Side-chain requirements of a nanobody designed against a Fibrella PKD domain-containing protein

An arginine projects from a strand of the target, a PKD domain-containing protein from Fibrella, placing a positive charge beside the hydrophobic side chains of a valine and a phenylalanine. A nanobody directed at this site is altered here in successive rounds, each judged against the current lead, the best design up to that point. Every structure and binding effect described is a computational prediction, not a measurement.

Target sequence: MKTLLLSCILTALLGCESFTLERRSFANCIPPSATIGATITRLQADLFLQNPSADIRSVSWDFGDSRALPQTGVRTAYSYDKAGTYLIKATLTNSCSQTALATRSITVNN

Starting nanobody: QVQLVESGGGSVQAGGSLRLSCAASGSTFGINVMGWYRQAPGKQRELVAAIFSDGFTLYADFVKGRFTISRDNAKNTVYLQMNSLKPEDTAVYYCKASEDDFYLGDTADDYWGQGTQVTVSS

Residues are numbered sequentially along each chain, without an antibody numbering scheme. In the starting design, the binder's CDR2 loop meets that arginine, Arg75, through Phe52, Asp54 and Phe56, while its Leu58 lies against the target's Leu49, Pro52 and Val74. From the binder's CDR3, Leu104 also reaches Val74. In the binder's framework, Glu46 touches target Ala54, and Asp61 contacts target Asn51 and Pro52, sharing a backbone hydrogen bond with the latter.

(1) Our model suggests that tyrosine in place of the binder's Leu58, in CDR2, greatly hinders recognition of the target. Leucine fits against the target's Leu49, Pro52 and Val74, whereas the mutant cannot be placed reliably. This nonpolar patch may lack room for a rigid, hydroxyl-bearing ring.

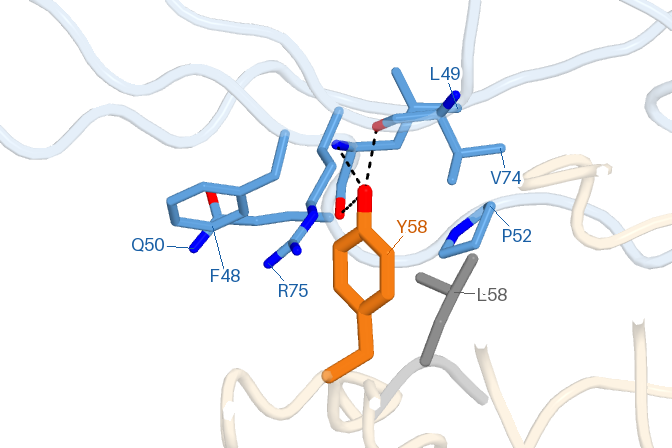
Tyrosine (orange) in place of binder Leu58 (gray), with target Phe48, Leu49, Gln50, Pro52, Val74 and Arg75 in blue. Here and below, any dashes link polar atoms that lie close in one sampled model; the description keeps to bonds found in a majority of the models.

(2) What isoleucine in place of the binder's Asp54 produces is much weaker predicted binding. The aspartate, in CDR2, forms a salt bridge with target Arg75, and without it no dependable binding arrangement emerges. Isoleucine is of broadly similar length but uncharged, so it probably leaves the arginine without a compensating partner.

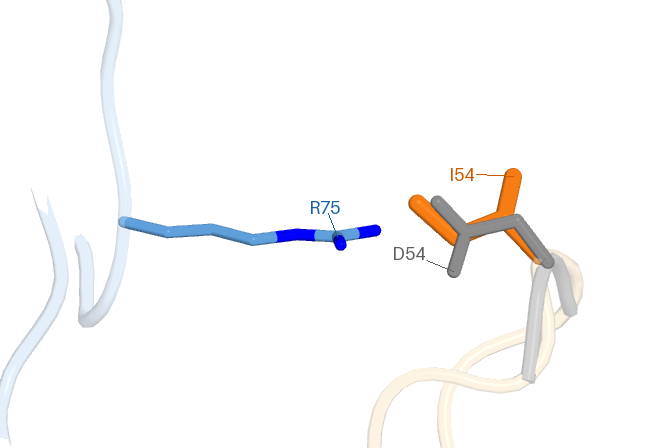
Isoleucine in place of binder Asp54 beside target Arg75, with the variant laid onto the earlier design's pose.

(3) With glutamine in place of the binder's Phe52, affinity is estimated to be lower than that of the current lead. This CDR2 ring rests on target Val74 and Arg75, while the glutamine variant's position is uncertain. A flexible amide is presumably a poor substitute for a flat face that can cover both residues.

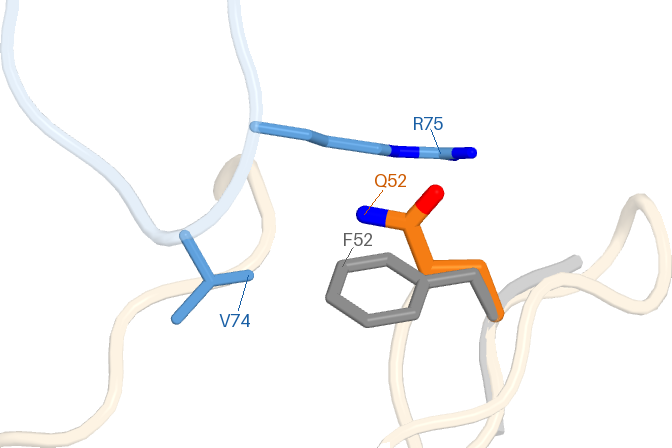
Glutamine in place of binder Phe52 near target Val74 and Arg75, superimposed on the earlier design's pose.

(4) The mutant with valine in place of Phe52 should bind the target far less avidly than the current lead. The ring's contacts with target Val74 and Arg75 again give way to an ill-defined complex. Hydrophobicity alone appears insufficient, perhaps because a short, branched side chain cannot span the same surface.

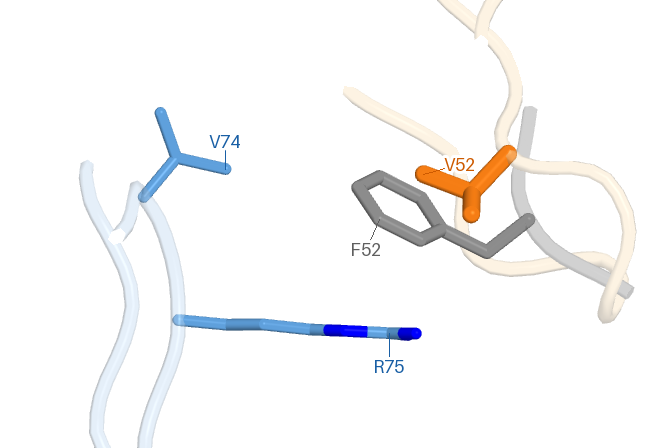
Valine in place of binder Phe52, with target Val74 and Arg75.

(5) On computational assessment, tyrosine in place of the binder's Asp54 seems to hurt binding severely. The salt bridge to target Arg75 is removed, and no convincing placement is found. Aromatic rings can stack on arginine, but that option evidently does not replace the negative charge here.

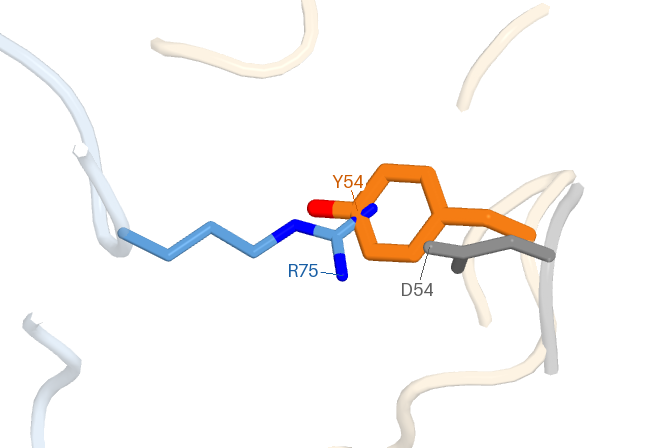
Tyrosine in place of binder Asp54 beside target Arg75, overlaid on the earlier design's pose.

(6) In this binder, tryptophan in place of Asp54 is predicted to reduce binding sharply. The charge pair with target Arg75 disappears, and the binder's orientation becomes unclear. A larger aromatic surface offers no rescue, and its bulk may be an added burden.

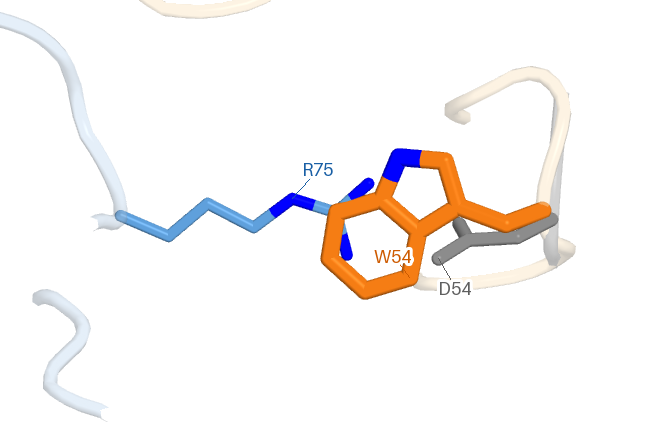
Tryptophan in place of binder Asp54 beside target Arg75, shown on the earlier design's pose.

(7) Our model suggests that glutamine in place of the binder's Asp54 strongly hinders recognition of the target. Glutamine could accept a hydrogen bond from target Arg75, yet this variant too lacks a well-defined complex. Since aliphatic, aromatic and polar replacements all fare badly, the missing carboxylate is the likeliest common cause.

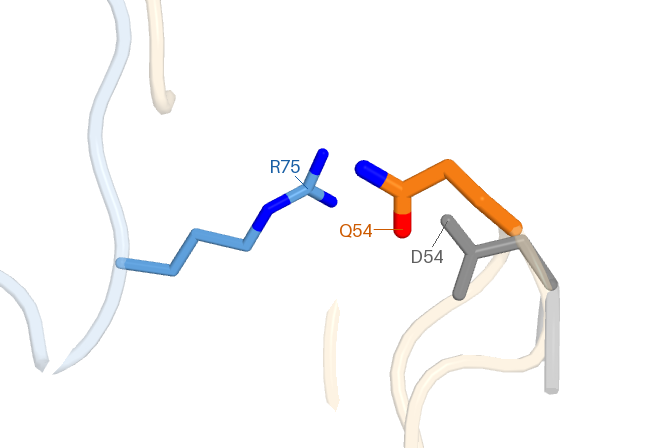
Glutamine in place of binder Asp54, with target Arg75.

(8) What glycine in place of the binder's Asp106 produces is essentially unaltered predicted binding. Neither residue at this CDR3 position holds a persistent contact with the target, so removing the side chain apparently costs little in this design. The aspartate is retained.

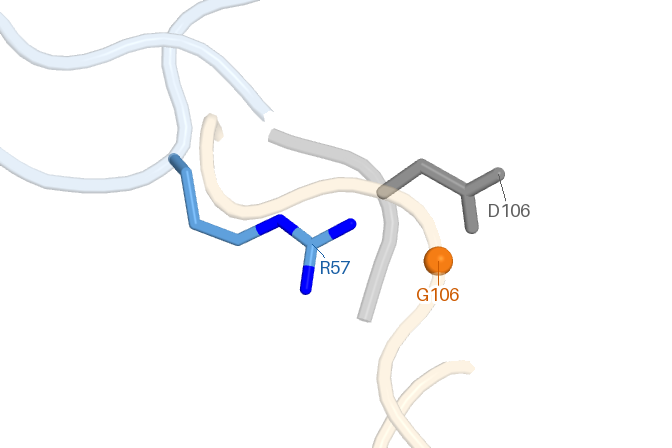
Glycine in place of binder Asp106 near target Arg57, with the old binder laid onto the new pose.

(9) With glutamine in place of the binder's Asp106, affinity is estimated to be close to that of the current lead. The longer, neutral side chain engages the target no more consistently than aspartate does. The starting design therefore remains the lead.

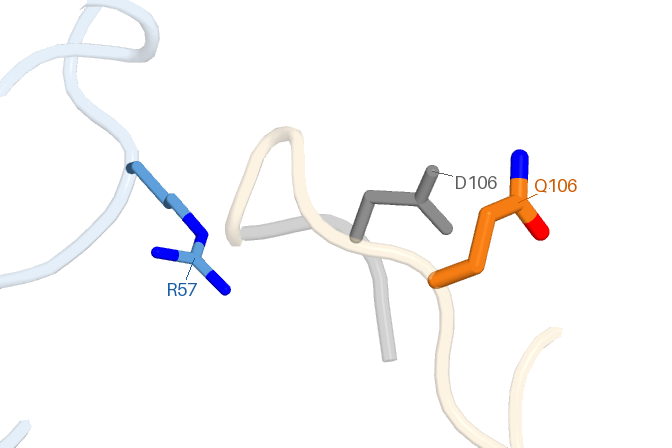
Glutamine in place of binder Asp106, with target Arg57.

(10) The mutant with aspartate in place of Phe102, in CDR3, should bind the target far more avidly than the current lead. Phenylalanine only grazes target Thr72, Gly73 and Val74, whereas aspartate settles against Gly73. A small polar group may suit the exposed backbone of this glycine, and nearby target Arg75 may favor a negative charge, although no new salt bridge is seen. The mutation is carried forward.

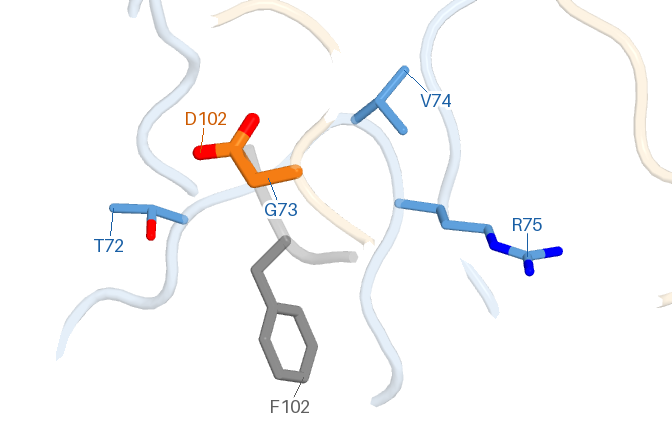
Aspartate in place of binder Phe102, with target Thr72, Gly73, Val74 and Arg75.

(11) In the calculations, serine in place of the binder's Gly30 seems neutral for binding. This CDR1 position makes no lasting contact with the target as either residue, so the added hydroxyl has no evident partner. Glycine stays.

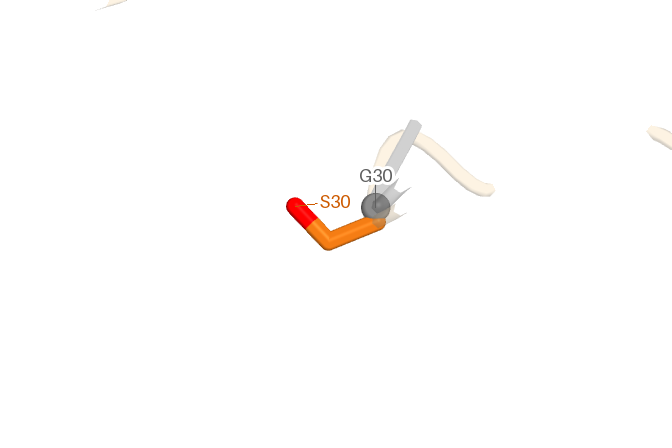
Serine in place of binder Gly30, with no target residue close enough to be drawn.

(12) In this binder, tyrosine in place of Phe52 together with serine in place of Thr107 is predicted to boost binding. Where phenylalanine touches target Val74 and Arg75, tyrosine rests on Arg75, and its electron-rich ring may suit that cation. Position 107, in CDR3, has no stable target contact before or after. Neither mutation is tested alone, so the gain belongs to the pair, and both enter the lead.

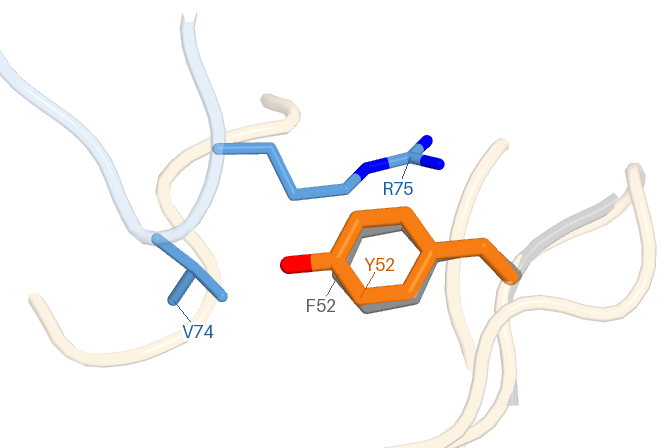
Tyrosine in place of binder Phe52, with target Val74 and Arg75.

(13) Our model suggests that methionine in place of the binder's Tyr52 hinders recognition of the target. Both side chains lie against target Arg75, so the identity of the partner does not explain the loss. Taken with the glutamine and valine results, it points to a preference for an aromatic face at this position, and tyrosine is kept.

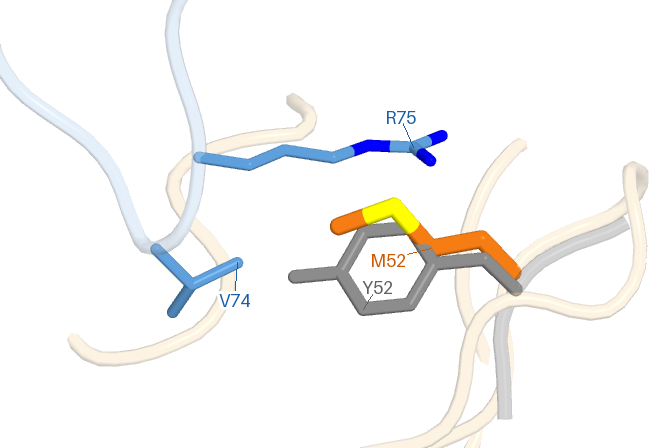
Methionine in place of binder Tyr52, with target Val74 and Arg75.

(14) What phenylalanine in place of the binder's Tyr103 produces is tighter predicted binding. The CDR3 tyrosine only brushes target Val74, and phenylalanine has no regular contact at all, but framework Leu47 now meets target Ala54. Removing the hydroxyl may let the binder seat itself differently, though the local contacts do not account for the gain. This variant becomes the lead.

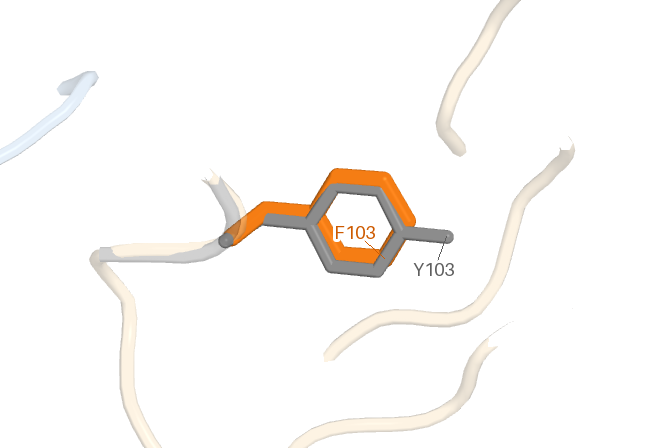
Phenylalanine in place of binder Tyr103, with no target residue near enough to be drawn.

(15) With tyrosine in place of the binder's Leu104, affinity is estimated to be far lower than that of the current lead. This CDR3 leucine by now nestles against target Ile56, Arg57 and Val74. Tyrosine keeps those partners and adds target Val59, but binder Leu47 parts from target Ala54, and binder Asp102 from target Gly73. The larger ring plausibly wedges the surfaces apart, extending its own reach at the expense of the overall fit.

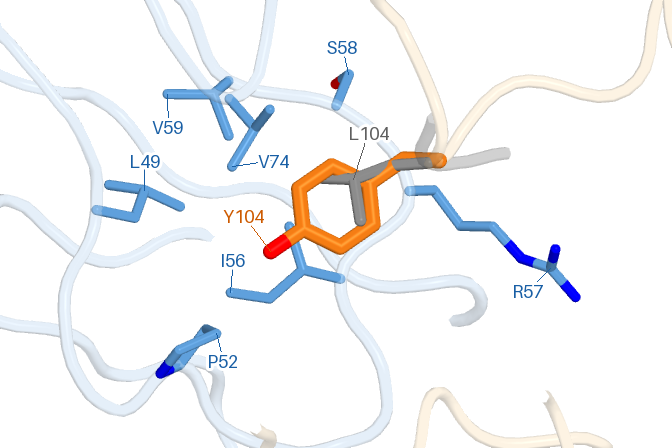
Tyrosine in place of binder Leu104, with target residues including Ile56, Arg57, Val59 and Val74.

(16) The mutant with methionine in place of Tyr52 and asparagine in place of Asp106 should bind the target less avidly than the current lead. In that lead, Tyr52 touches target Val74 as well as Arg75, and Asp106 now forms a salt bridge with target Arg57. Methionine keeps only Arg75, asparagine finds no steady partner, and binder Leu47 loses target Ala54. Because methionine alone is already unfavorable in round 13, the value of the salt bridge remains unresolved.

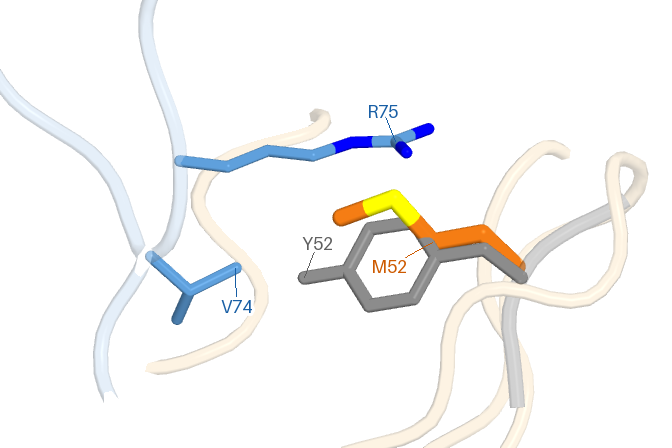
Methionine in place of binder Tyr52, drawn with target Val74 and Arg75.

(17) As modelled, glutamate in place of the binder's Ala108 with serine in place of its Asp110 seems neutral for binding. Neither CDR3 position engages the target consistently, before or after. The contact of binder Leu47 with target Ala54 lapses without apparent cost, which cautions against using it to explain the gain in round 14. The pair is not adopted.

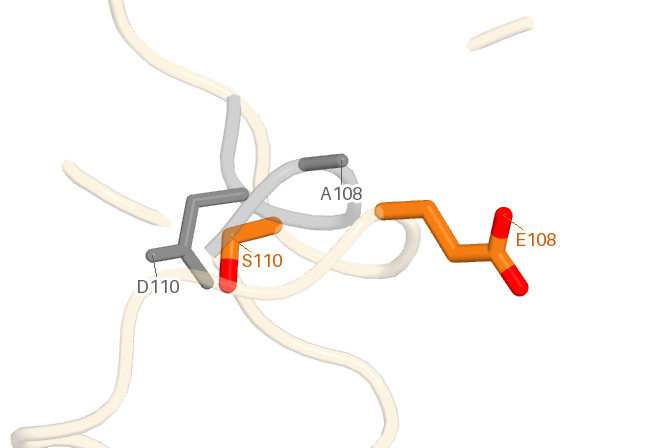
Glutamate in place of binder Ala108 and serine in place of binder Asp110, with no target residue close enough to be drawn.

(18) In this binder, serine in place of Gly30, now tried on the newer lead, is not expected to alter binding. As before, neither residue maintains a contact with the target. The intervening changes in CDR2 and CDR3 have apparently not brought this CDR1 position into play, and the lead is unchanged.

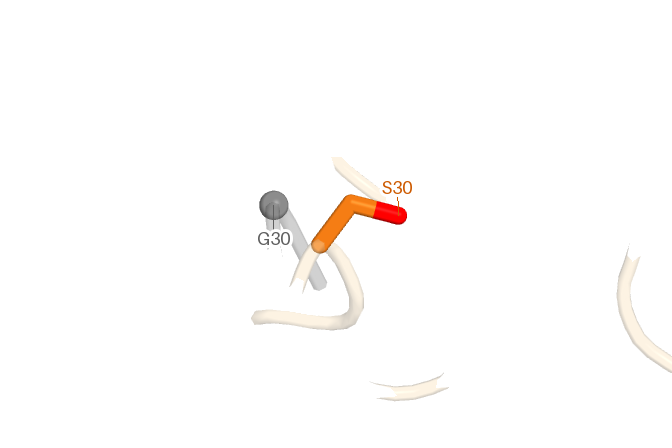
Serine in place of binder Gly30, with no target residue within drawing range.

(19) Our model suggests that leucine in place of the binder's Phe56 greatly hinders recognition of the target. In the current lead this CDR2 ring spans target Phe48, Val74 and Arg75, while leucine reaches only Phe48 and Arg75. The penalty probably reflects both the smaller coverage and the loss of an aromatic face beside a ring and a cation.

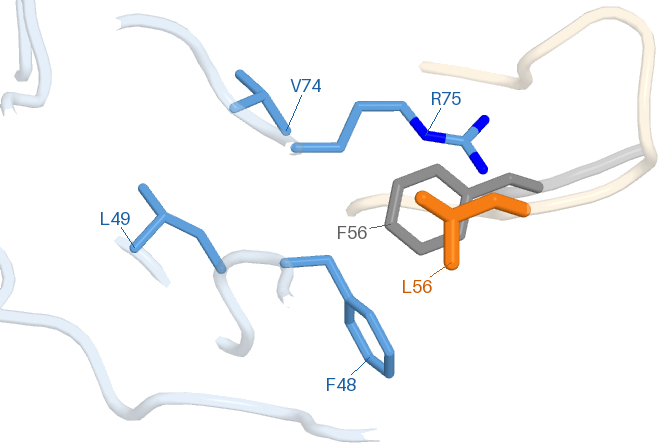
Leucine in place of binder Phe56, with target Phe48, Leu49, Val74 and Arg75.

The best design overall is the lead from round 14, which carries tyrosine in place of Phe52, aspartate in place of Phe102, phenylalanine in place of Tyr103 and serine in place of Thr107. Its interface is modelled with confidence, and it is predicted to bind far better than the starting nanobody.

Final nanobody: QVQLVESGGGSVQAGGSLRLSCAASGSTFGINVMGWYRQAPGKQRELVAAIYSDGFTLYADFVKGRFTISRDNAKNTVYLQMNSLKPEDTAVYYCKASEDDDFLGDSADDYWGQGTQVTVSS

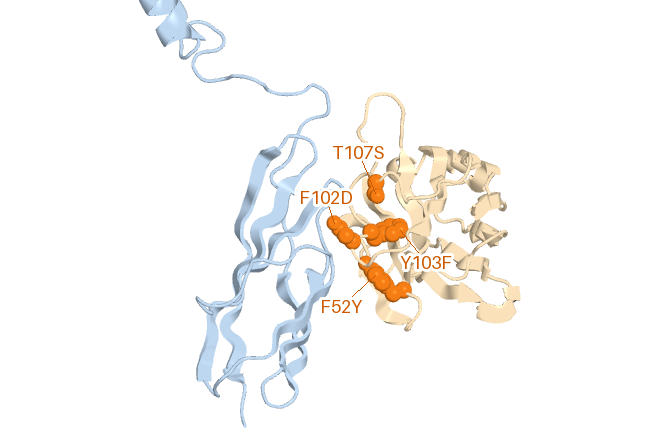
The final complex, with the target in pale blue, the binder in pale orange and side chains that differ from the start as orange spheres.

The predictions favor a binder whose CDR2 surrounds target Arg75 with one negative charge and two aromatic rings: aspartate at 54, phenylalanine at 56, and tyrosine or phenylalanine at 52. They also favor leucines at binder positions 58 and 104, covering the hydrophobic surface around target Val74, and the small, acidic Asp102 against target Gly73. Phenylalanine is preferred to tyrosine at binder position 103, for reasons the contacts leave open.

The binder's framework residues 46, 47 and 60 to 62 complete the interface along the target loop from Asn51 to Ala54, with backbone hydrogen bonds from Leu47 and Asp61, but their side-chain preferences are untested. Binder Asp106 pairs with target Arg57 to uncertain benefit, and positions 30, 108 and 110 appear indifferent to the mutations tried. The changes that the predictions advise against are removing the binder's charge at 54, giving up the ring at 52 or 56, and enlarging the leucine at 58 or 104 to tyrosine.